# Antibody Fv variants against an SMI1/KNR4 family protein

The target is an SMI1/KNR4 family (SUKH-1) protein from Pseudomonadota.

Target sequence: MEYHLTEGQLNGPAEVSAVDGLSTHLGVALPDSYIEFLKKHDGGEGFIRDSYIVFWKAEEIIDFNREYEVETYAPGIFLFASDGGGEGYGFDTEDAALPIVRIPFIGVERKYAISVASDIPDLFARLADRNEWPE

Starting Fv, numbered sequentially along its heavy (H:) and light (L:) chains: VH: EVQLVQSGAEVKKPGSSVKVSCKASGGSFRRSLISWVRQAPGQGLEWMGGILILLGTINYAQKFQGRVTITADESTSTAYMELSSLRSEDTAVYYCARLVSDDGKREISWGQGTLVTVSS VL: NFMLTQPHSVSESPGKTVTISCTRSSGNIRSSEVYWYQQRPGSAPTTVIYRDDKRPSGVPDRFSGSIDSSSNSASLTISGLKTEDEADYYCQSIEWINFILVFGGGTKLTVL

Predicted starting complex, target first:
């Protein structure tokens, strides 16, 4: 799967040890599509059509989740990106399908999480066509 | 409509404290970031600190660490900022500013400002 | 943390167009949204642009916001300048880890 951002770029591959560190920290397997994404791109930022996104580097993700106190206030959510406007994207690890949710940084709590995509390719597709994007 | 109403102007002596209130209406107080920003005469806007109401997370600018206390009371939808050990250079207009995450607009609303004058 | 840098002052004649820049010192300007405020003497700031390029209700369409990723900057553009536009203008962004409101230093707009 090839991914492309405009007015920005995706980074080169993540370090294998950083990717392994994420799975070890979570205690669950990350989605295959996200691991494949990280093996090609250690984060990056730019536009998907009209939607801005900041994918965090694999080595930063654990620290960012700690800074937002996600484990305390939204247990089971694991953030990996930001929209630049106060919302984060994360995996919901309490669902075996590991769907992608959007959650506000102001009010990081599971009841405010909104399911937005099934996986990374689906996230790109839905950000490119926000007519069906949940508000 | 989101509105922020602050307490009235105060004249204080050096070494004392001031506590400014900010009553919010409209939108979800619970899902708000309430920030305190001051402006000395002829100067720019200076962030002092803020509180995430839902989480109770409070952060202060390093310059004010140890002198500023920010609190909130959800039952009255009111945030407070207290600045202690006042000096003449603390003379400023103090603003509260509110970002509400639950209305999709994510506009920042400003209180009217509270003039605090520190003089002997 | 990052800083936002604005020109100290700009001036232009009525009817002309002015652009006020806001340059971010570190990290990408796109990683958080940019707000623009107008402040007249003795008044609280009021929002003229939110979330990079959106206008609140009541703000004339001659006010516009934009982002330039290559210069890591935001801009406020005011076309058809009127004397009532004479004010201080601040850009502002949010540092989302610690929820810091980061303000530019402000730009005094004079309409001559």
């Amino acid at each position: 799967m090839e991914y492309h951002l405009t007015e920005g770029q995706l980074n080169g591959p993540a370090e294998v040890s950083a990717v392994d560190g994420l799975s070890t920290h979570l205690g669950v397997a990350l989605p295959d599509s996200y691991i494949e994404f990280l093996k090609k791109h250690d984060g990056g930022e730019g536009f998907i059509r009209d939607s801005y996104i900041v994918f965090w580097k694999a080595e930063e993700i654990i620290d960012f989740n700690r800074e937002y106190e996600v484990e305390t206030y939204a247990p089971g959510i694991f953030l990996f990106a930001s929209d630049g406007g106060g919302e984060g994207y994360g995996f919901d690890t309490e669902d075996a399908a590991l769907p992608i949710v959007r959650i506000p940084f102001i009010g990081v709590e599971r009841k405010y999480a909104i399911s937005v995509a099934s996986d990374i390719p689906d996230l790109f597709a839905r950000l490119a066509d926000r007519n069906e994007w949940p508000e | 409509e989101v509105q922020l109403v602050q307490s009235g102007a105060e004249v204080k002596k050096p070494g004392s404290s001031v506590k400014v209130s900010c009553k919010a209406s409209g939108g979800s107080f619970r899902r708000s970031l309430i920030s305190w920003v001051r402006q000395a005469p002829g100067q720019g806007l200076e962030w002092m600190g803020g509180i995430l109401i839902l989480l109770g997370t409070i952060n202060y600018a390093q310059k004010f660490q140890g002198r500023v206390t920010i609190t909130a009371d959800e039952s009255t939808s009111t945030a407070y900022m207290e600045l202690s050990s006042l000096r003449s250079e603390d003379t400023a207009v103090y603003y509260c500013a509110r970002l509400v995450s639950d209305d999709g607009k994510r506009e920042i609303s400003w209180g009217q400002g509270t003039l605090v004058t520190v003089s002997s | 943390n990052f800083m936002l840098t604005q020109p100290h002052s700009v001036s232009e004649s009525p009817g002309k167009t002015v652009t006020i820049s806001c340059t971010r010192s570190s990290g990408n300007i796109r990683s958080s949204e940019v707000y623009w405020y107008q402040q007249r003497p003795g008044s609280a700031p009021t929002t003229v642009i939110y979330r990079d390029d959106k206008r609140p209700s009541g703000v004339p369409d001659r006010f516009s916001g934009s982002i330039d990723s290559s210069s890591n900057s935001a801009s406020l553009t005011i076309s058809g300048l009127k004397t009532e536009d004479e004010a201080d203008y601040y850009c502002q962004s949010i540092e989302w880890i610690n929820f810091i409101l980061v303000f530019g230093g402000g730009t005094k707009l004079t309409v001559l």

All structures and outcomes here are computed predictions about the interface, not measurements.

## Loops of both chains

Variant 1 is H:S101M + L:W96V, in CDR-H3 and CDR-L3. The starting design, our first incumbent, cannot be placed reliably on the target, so its contacts are unknown. When these mutations are introduced, predicted binding weakens. The variant's placement is also uncertain, leaving the loss unexplained.

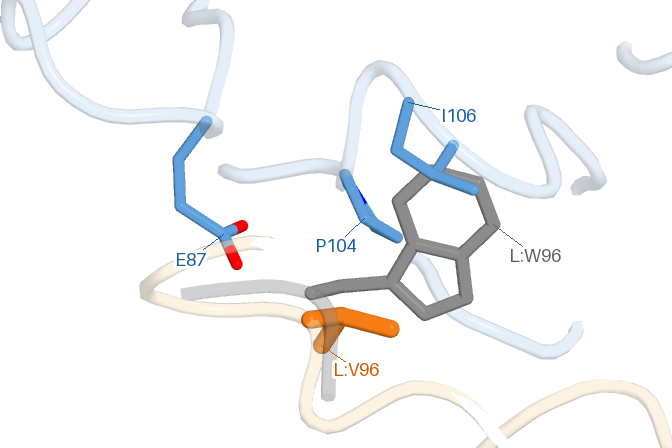
L:W96V near target E87, P104 and I106 (blue), with the old side chain (gray) overlaid on the pose of the new one (orange). These views use one predicted model apiece and draw its polar contacts as dashes; a bond that most other predictions lack is treated as absent in the text.

Variant 2 is H:L55Y + L:S31V, in CDR-H2 and CDR-L1. With this pair, the binder likely ranks alongside the incumbent, which stays. A defined pose does emerge: H:Y55 lies against target Y68, Y73, F105, I106 and V108 and hydrogen-bonds to the backbone of F105 and V108. L:V31 touches target Y52 and G84. These contacts do not explain the tie.

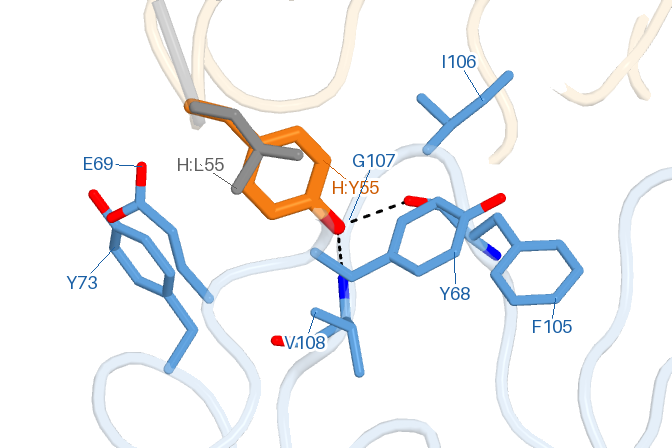
H:L55Y among target Y68, Y73, F105, I106 and V108, with the incumbent overlaid on the variant's pose.

Variant 3, H:S32R + H:R106Y + L:N28P, alters CDR-H1, CDR-H3 and CDR-L1. Put simply, it is predicted to stick less tightly. Without a dependable pose, neither the relocated positive charge nor the stiffer proline backbone can be singled out.

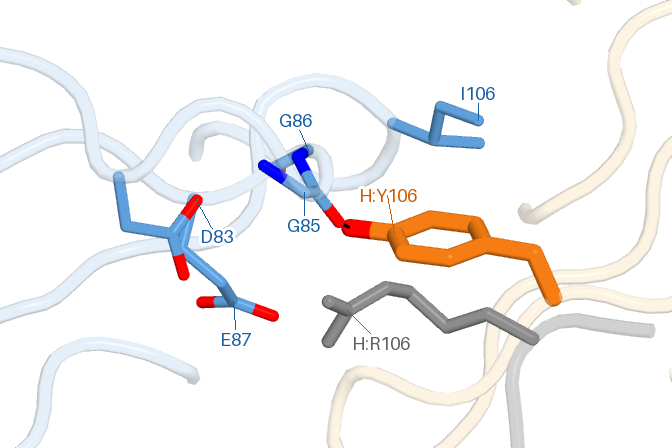
H:R106Y near target D83, G85, G86, E87 and I106.

Variant 4, H:S32Y + L:R30L, adds an aromatic ring to CDR-H1 and removes a charge from CDR-L1. Against the target, it is computed to perform worse than the incumbent. No trustworthy contacts are available to say why.

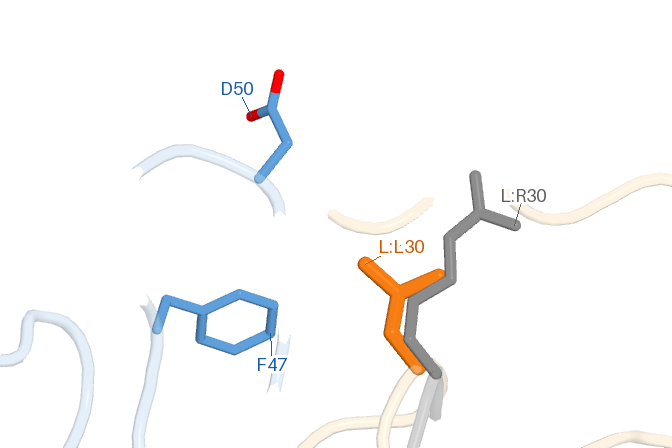
L:R30L near target F47 and D50, with the incumbent overlaid on the variant's pose.

## Around CDR-L1 and CDR-L3

Variant 5, L:S32D + L:F99D, puts an aspartate in each loop. Bearing these substitutions, the binder is expected to bind less strongly. Its pose is unresolved, though extra negative charge may suit this acidic target poorly.

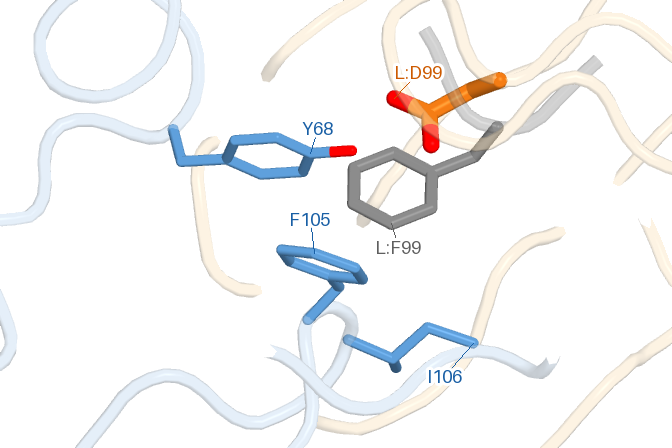
L:F99D near target Y68, F105 and I106.

Variant 6 is L:S32N + L:I97E. Introducing this pair leaves predicted binding essentially unchanged, and it is not kept. The pose remains uncertain, but the tie suggests that CDR-L3 can tolerate an acid at some positions.

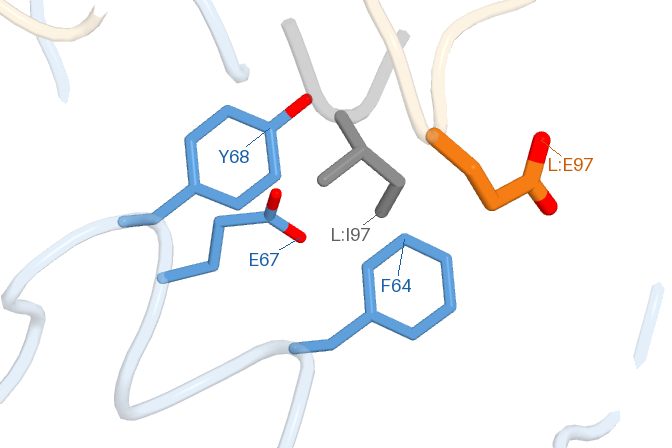
L:I97E near target F64, E67 and Y68.

Variant 7, L:E33S + L:F99V, shortens a side chain in each loop. With these mutations, the binder likely ranks below the incumbent, again without a reliable placement. Both replacements of L:F99 so far accompany losses, so its ring may matter, though neither was made alone.

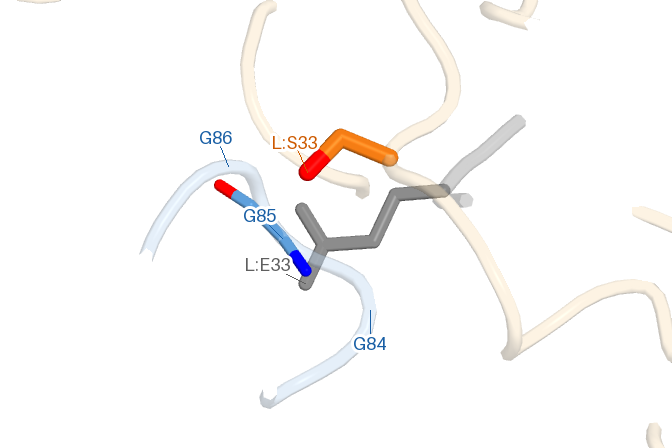
L:E33S beside target G84, G85 and G86.

Variant 8, H:S32F + H:T57E + L:S32Y, combines changes in CDR-H1 and CDR-H2 with another in CDR-L1. In short, the modelled binder holds the target less tightly, and the start remains the incumbent. No firm pose supplies a reason. Arginine, tyrosine and phenylalanine at H:32 all occur in losing variants, hinting that bulk is unwelcome there.

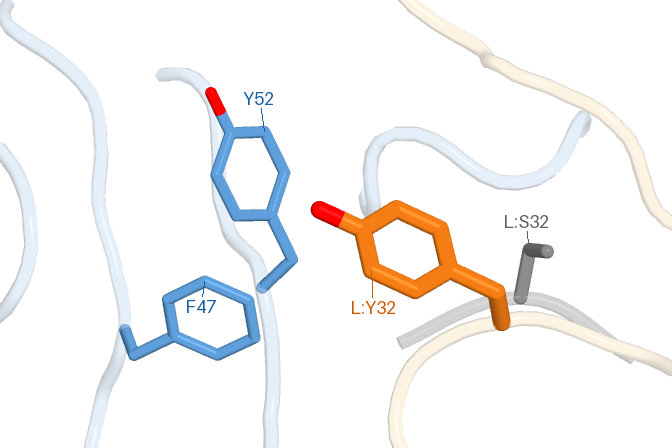
L:S32Y near target F47 and Y52, with the incumbent overlaid on the variant's pose.

## The surface around target I106

Variant 9 is H:L52Y + H:S101K, in CDR-H2 and CDR-H3, where the old contacts are likewise unknown. It is predicted to perform better against the target and becomes the incumbent. H:Y52 rests on target I106 and hydrogen-bonds to the backbone of F105 and G107. H:K101 forms salt bridges with target E87 and E135 and leans on P104. Either mutation, or both, may anchor the now well-defined pose.

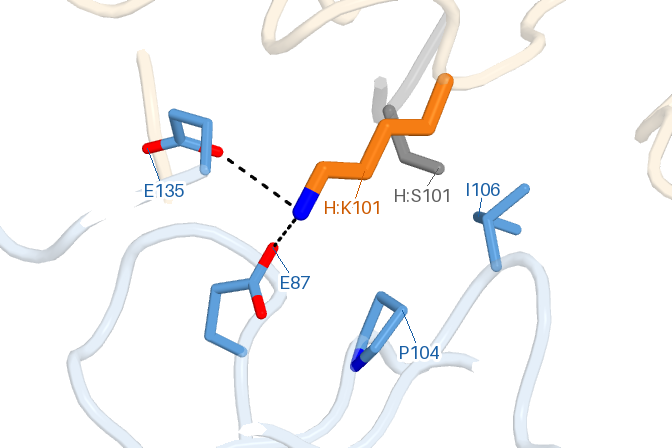
H:S101K with target E87, P104, I106 and E135.

Variant 10 is H:K101N + L:I97K. In the incumbent, H:K101 holds those salt bridges and L:I97 touches target F64 and Y68. Carrying both substitutions, the binder is predicted to bind more strongly, and it takes over as incumbent.

H:N101 hydrogen-bonds to the backbone of target I106 and sits against I106 and Y112, while L:K97 finds no lasting partner. The pose shifts: H:R30 gains a salt bridge to target E69, and H:R31 meets target Y73 and hydrogen-bonds to the V108 backbone. L:W96 leaves target F105, and L:F99 leaves target I106. A short amide gripping the backbone may seat the heavy chain better than a long, flexible lysine, although the light-chain mutation could also contribute.

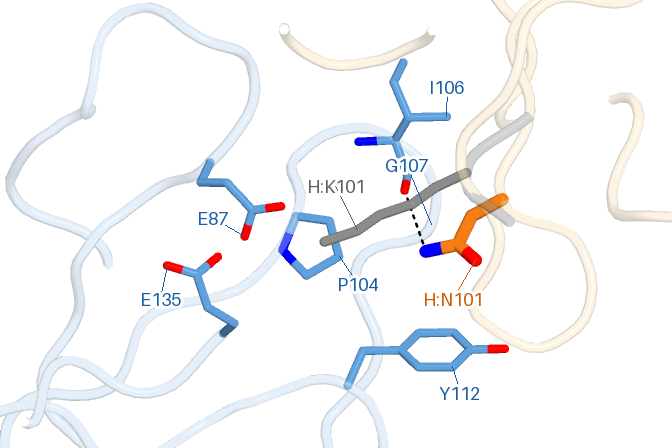
H:K101N with target E87, P104, I106, G107, Y112 and E135.

## Target Y68 and the glycine loop

Variant 11 is H:L55N + L:F99R. H:L55 lies against target E67 and Y68, while L:F99 only grazes Y68. When the pair enters the incumbent, predicted binding is greatly weakened, and no reliable pose survives. Asparagine probably makes a poor substitute for a nonpolar side chain beside the tyrosine ring. L:F99 may also matter more than its slight contact suggests, perhaps by supporting its own loop.

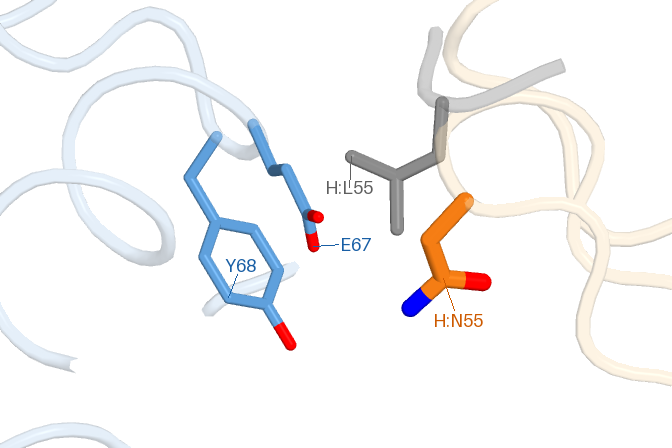
H:L55N beside target E67 and Y68.

Variant 12, H:L55H + L:W96S, changes the same leucine along with the tryptophan that covers target G84, G85, G86 and I106. With these mutations, the binder likely ranks far below the incumbent, and its placement becomes uncertain. Glycines expose backbone that a broad ring can cover and serine cannot, which also fits the loss with valine in variant 1. The more polar histidine at H:55 may share the blame.

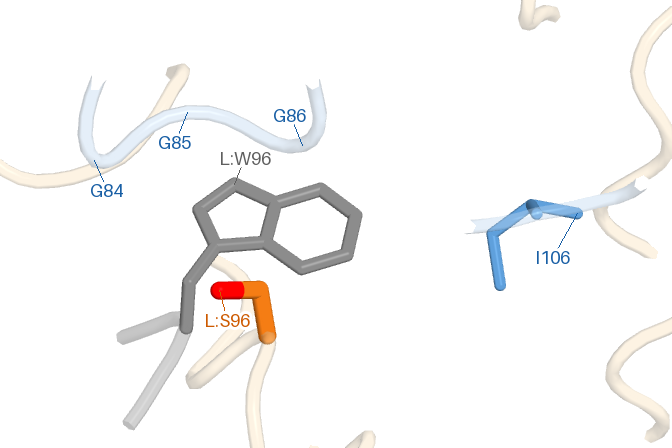
L:W96S beside target G84, G85, G86 and I106.

## Target Y112, Y52 and Y68

Variant 13 is H:G104T + L:S31Y. The backbone of H:G104 hydrogen-bonds to target Y112, and L:S31 touches target Y52. Put simply, the binder is expected to stick less tightly, so variant 10 stays. In a different pose, H:T104 has no consistent contact and L:Y31 lies on target I114. The branched threonine or the bulky tyrosine may disturb the earlier fit.

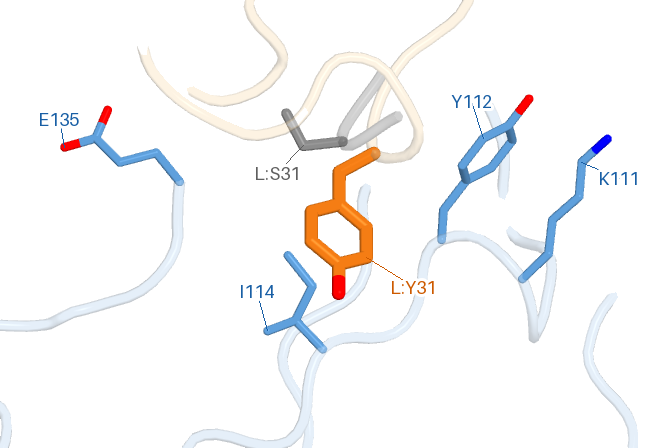
L:S31Y near target K111, Y112, I114 and E135, with the incumbent overlaid on the variant's pose.

Variant 14 is H:Y52L + H:L55I + H:G104D. In the incumbent, H:Y52 touches target Y68 and I106 and hydrogen-bonds to the F105 backbone, H:L55 meets target E67 and Y68, and H:G104 bonds to target Y112. Against the target, this variant is predicted to perform far better, and all its mutations are kept.

The pose shifts, with H:L52 on target Y68 and H:I55 on Y68 and Y73. H:L33 gains target I106 and H:L54 gains target G107. H:R31 trades target Y73 and G107 for Y112, and H:R30 loses its salt bridge to target E69. Better nonpolar packing plausibly drives the gain. H:D104 sits near the like charge of target E87, so its contacts explain no benefit, and no mutation can be credited alone.

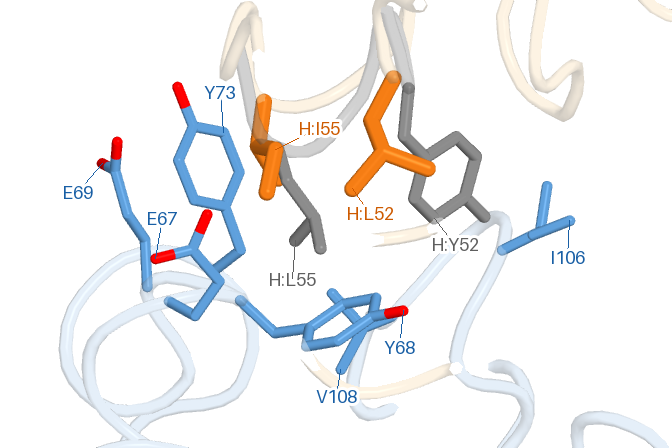
H:Y52L + H:L55I with target E67, Y68, E69, Y73, I106 and V108.

## The whole interface

Variant 14 is the best overall, with a confidently modelled interface and far better predicted binding than the start. Because H:52 returns to leucine, its net mutations are H:L55I + H:S101N + H:G104D + L:I97K.

Final Fv: VH: EVQLVQSGAEVKKPGSSVKVSCKASGGSFRRSLISWVRQAPGQGLEWMGGILILIGTINYAQKFQGRVTITADESTSTAYMELSSLRSEDTAVYYCARLVNDDDKREISWGQGTLVTVSS VL: NFMLTQPHSVSESPGKTVTISCTRSSGNIRSSEVYWYQQRPGSAPTTVIYRDDKRPSGVPDRFSGSIDSSSNSASLTISGLKTEDEADYYCQSIEWKNFILVFGGGTKLTVL

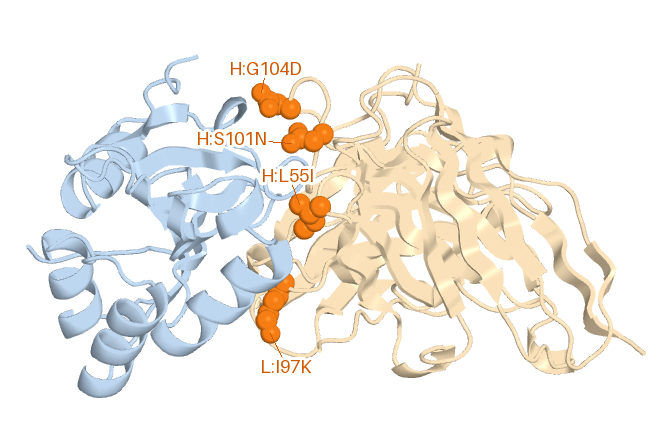
The final complex, with the target pale blue, the binder pale orange and side chains that differ from the start as orange spheres.

The predictions favor a nonpolar center. Aliphatic side chains at H:52, H:54 and H:55 cover target Y68 and Y73, while H:L33 and H:L99 meet target I106. A short hydrogen-bonding residue at H:101 suits the I106 backbone, and tryptophan at L:96 spans the target's glycine loop, F105 and I106.

Around that center, the model pairs basic and polar residues with the target's acids: H:R106 with E87, L:K97 now with D63, H:T57 with E69 and H:N59 with E67. L:N28 and L:R30 cover the strand surface around target Y52.

The predictions disfavor asparagine or histidine at H:55, small residues at L:96, bulk at H:32 and replacement of L:F99, though each of these cautions rests on mutations made in combination.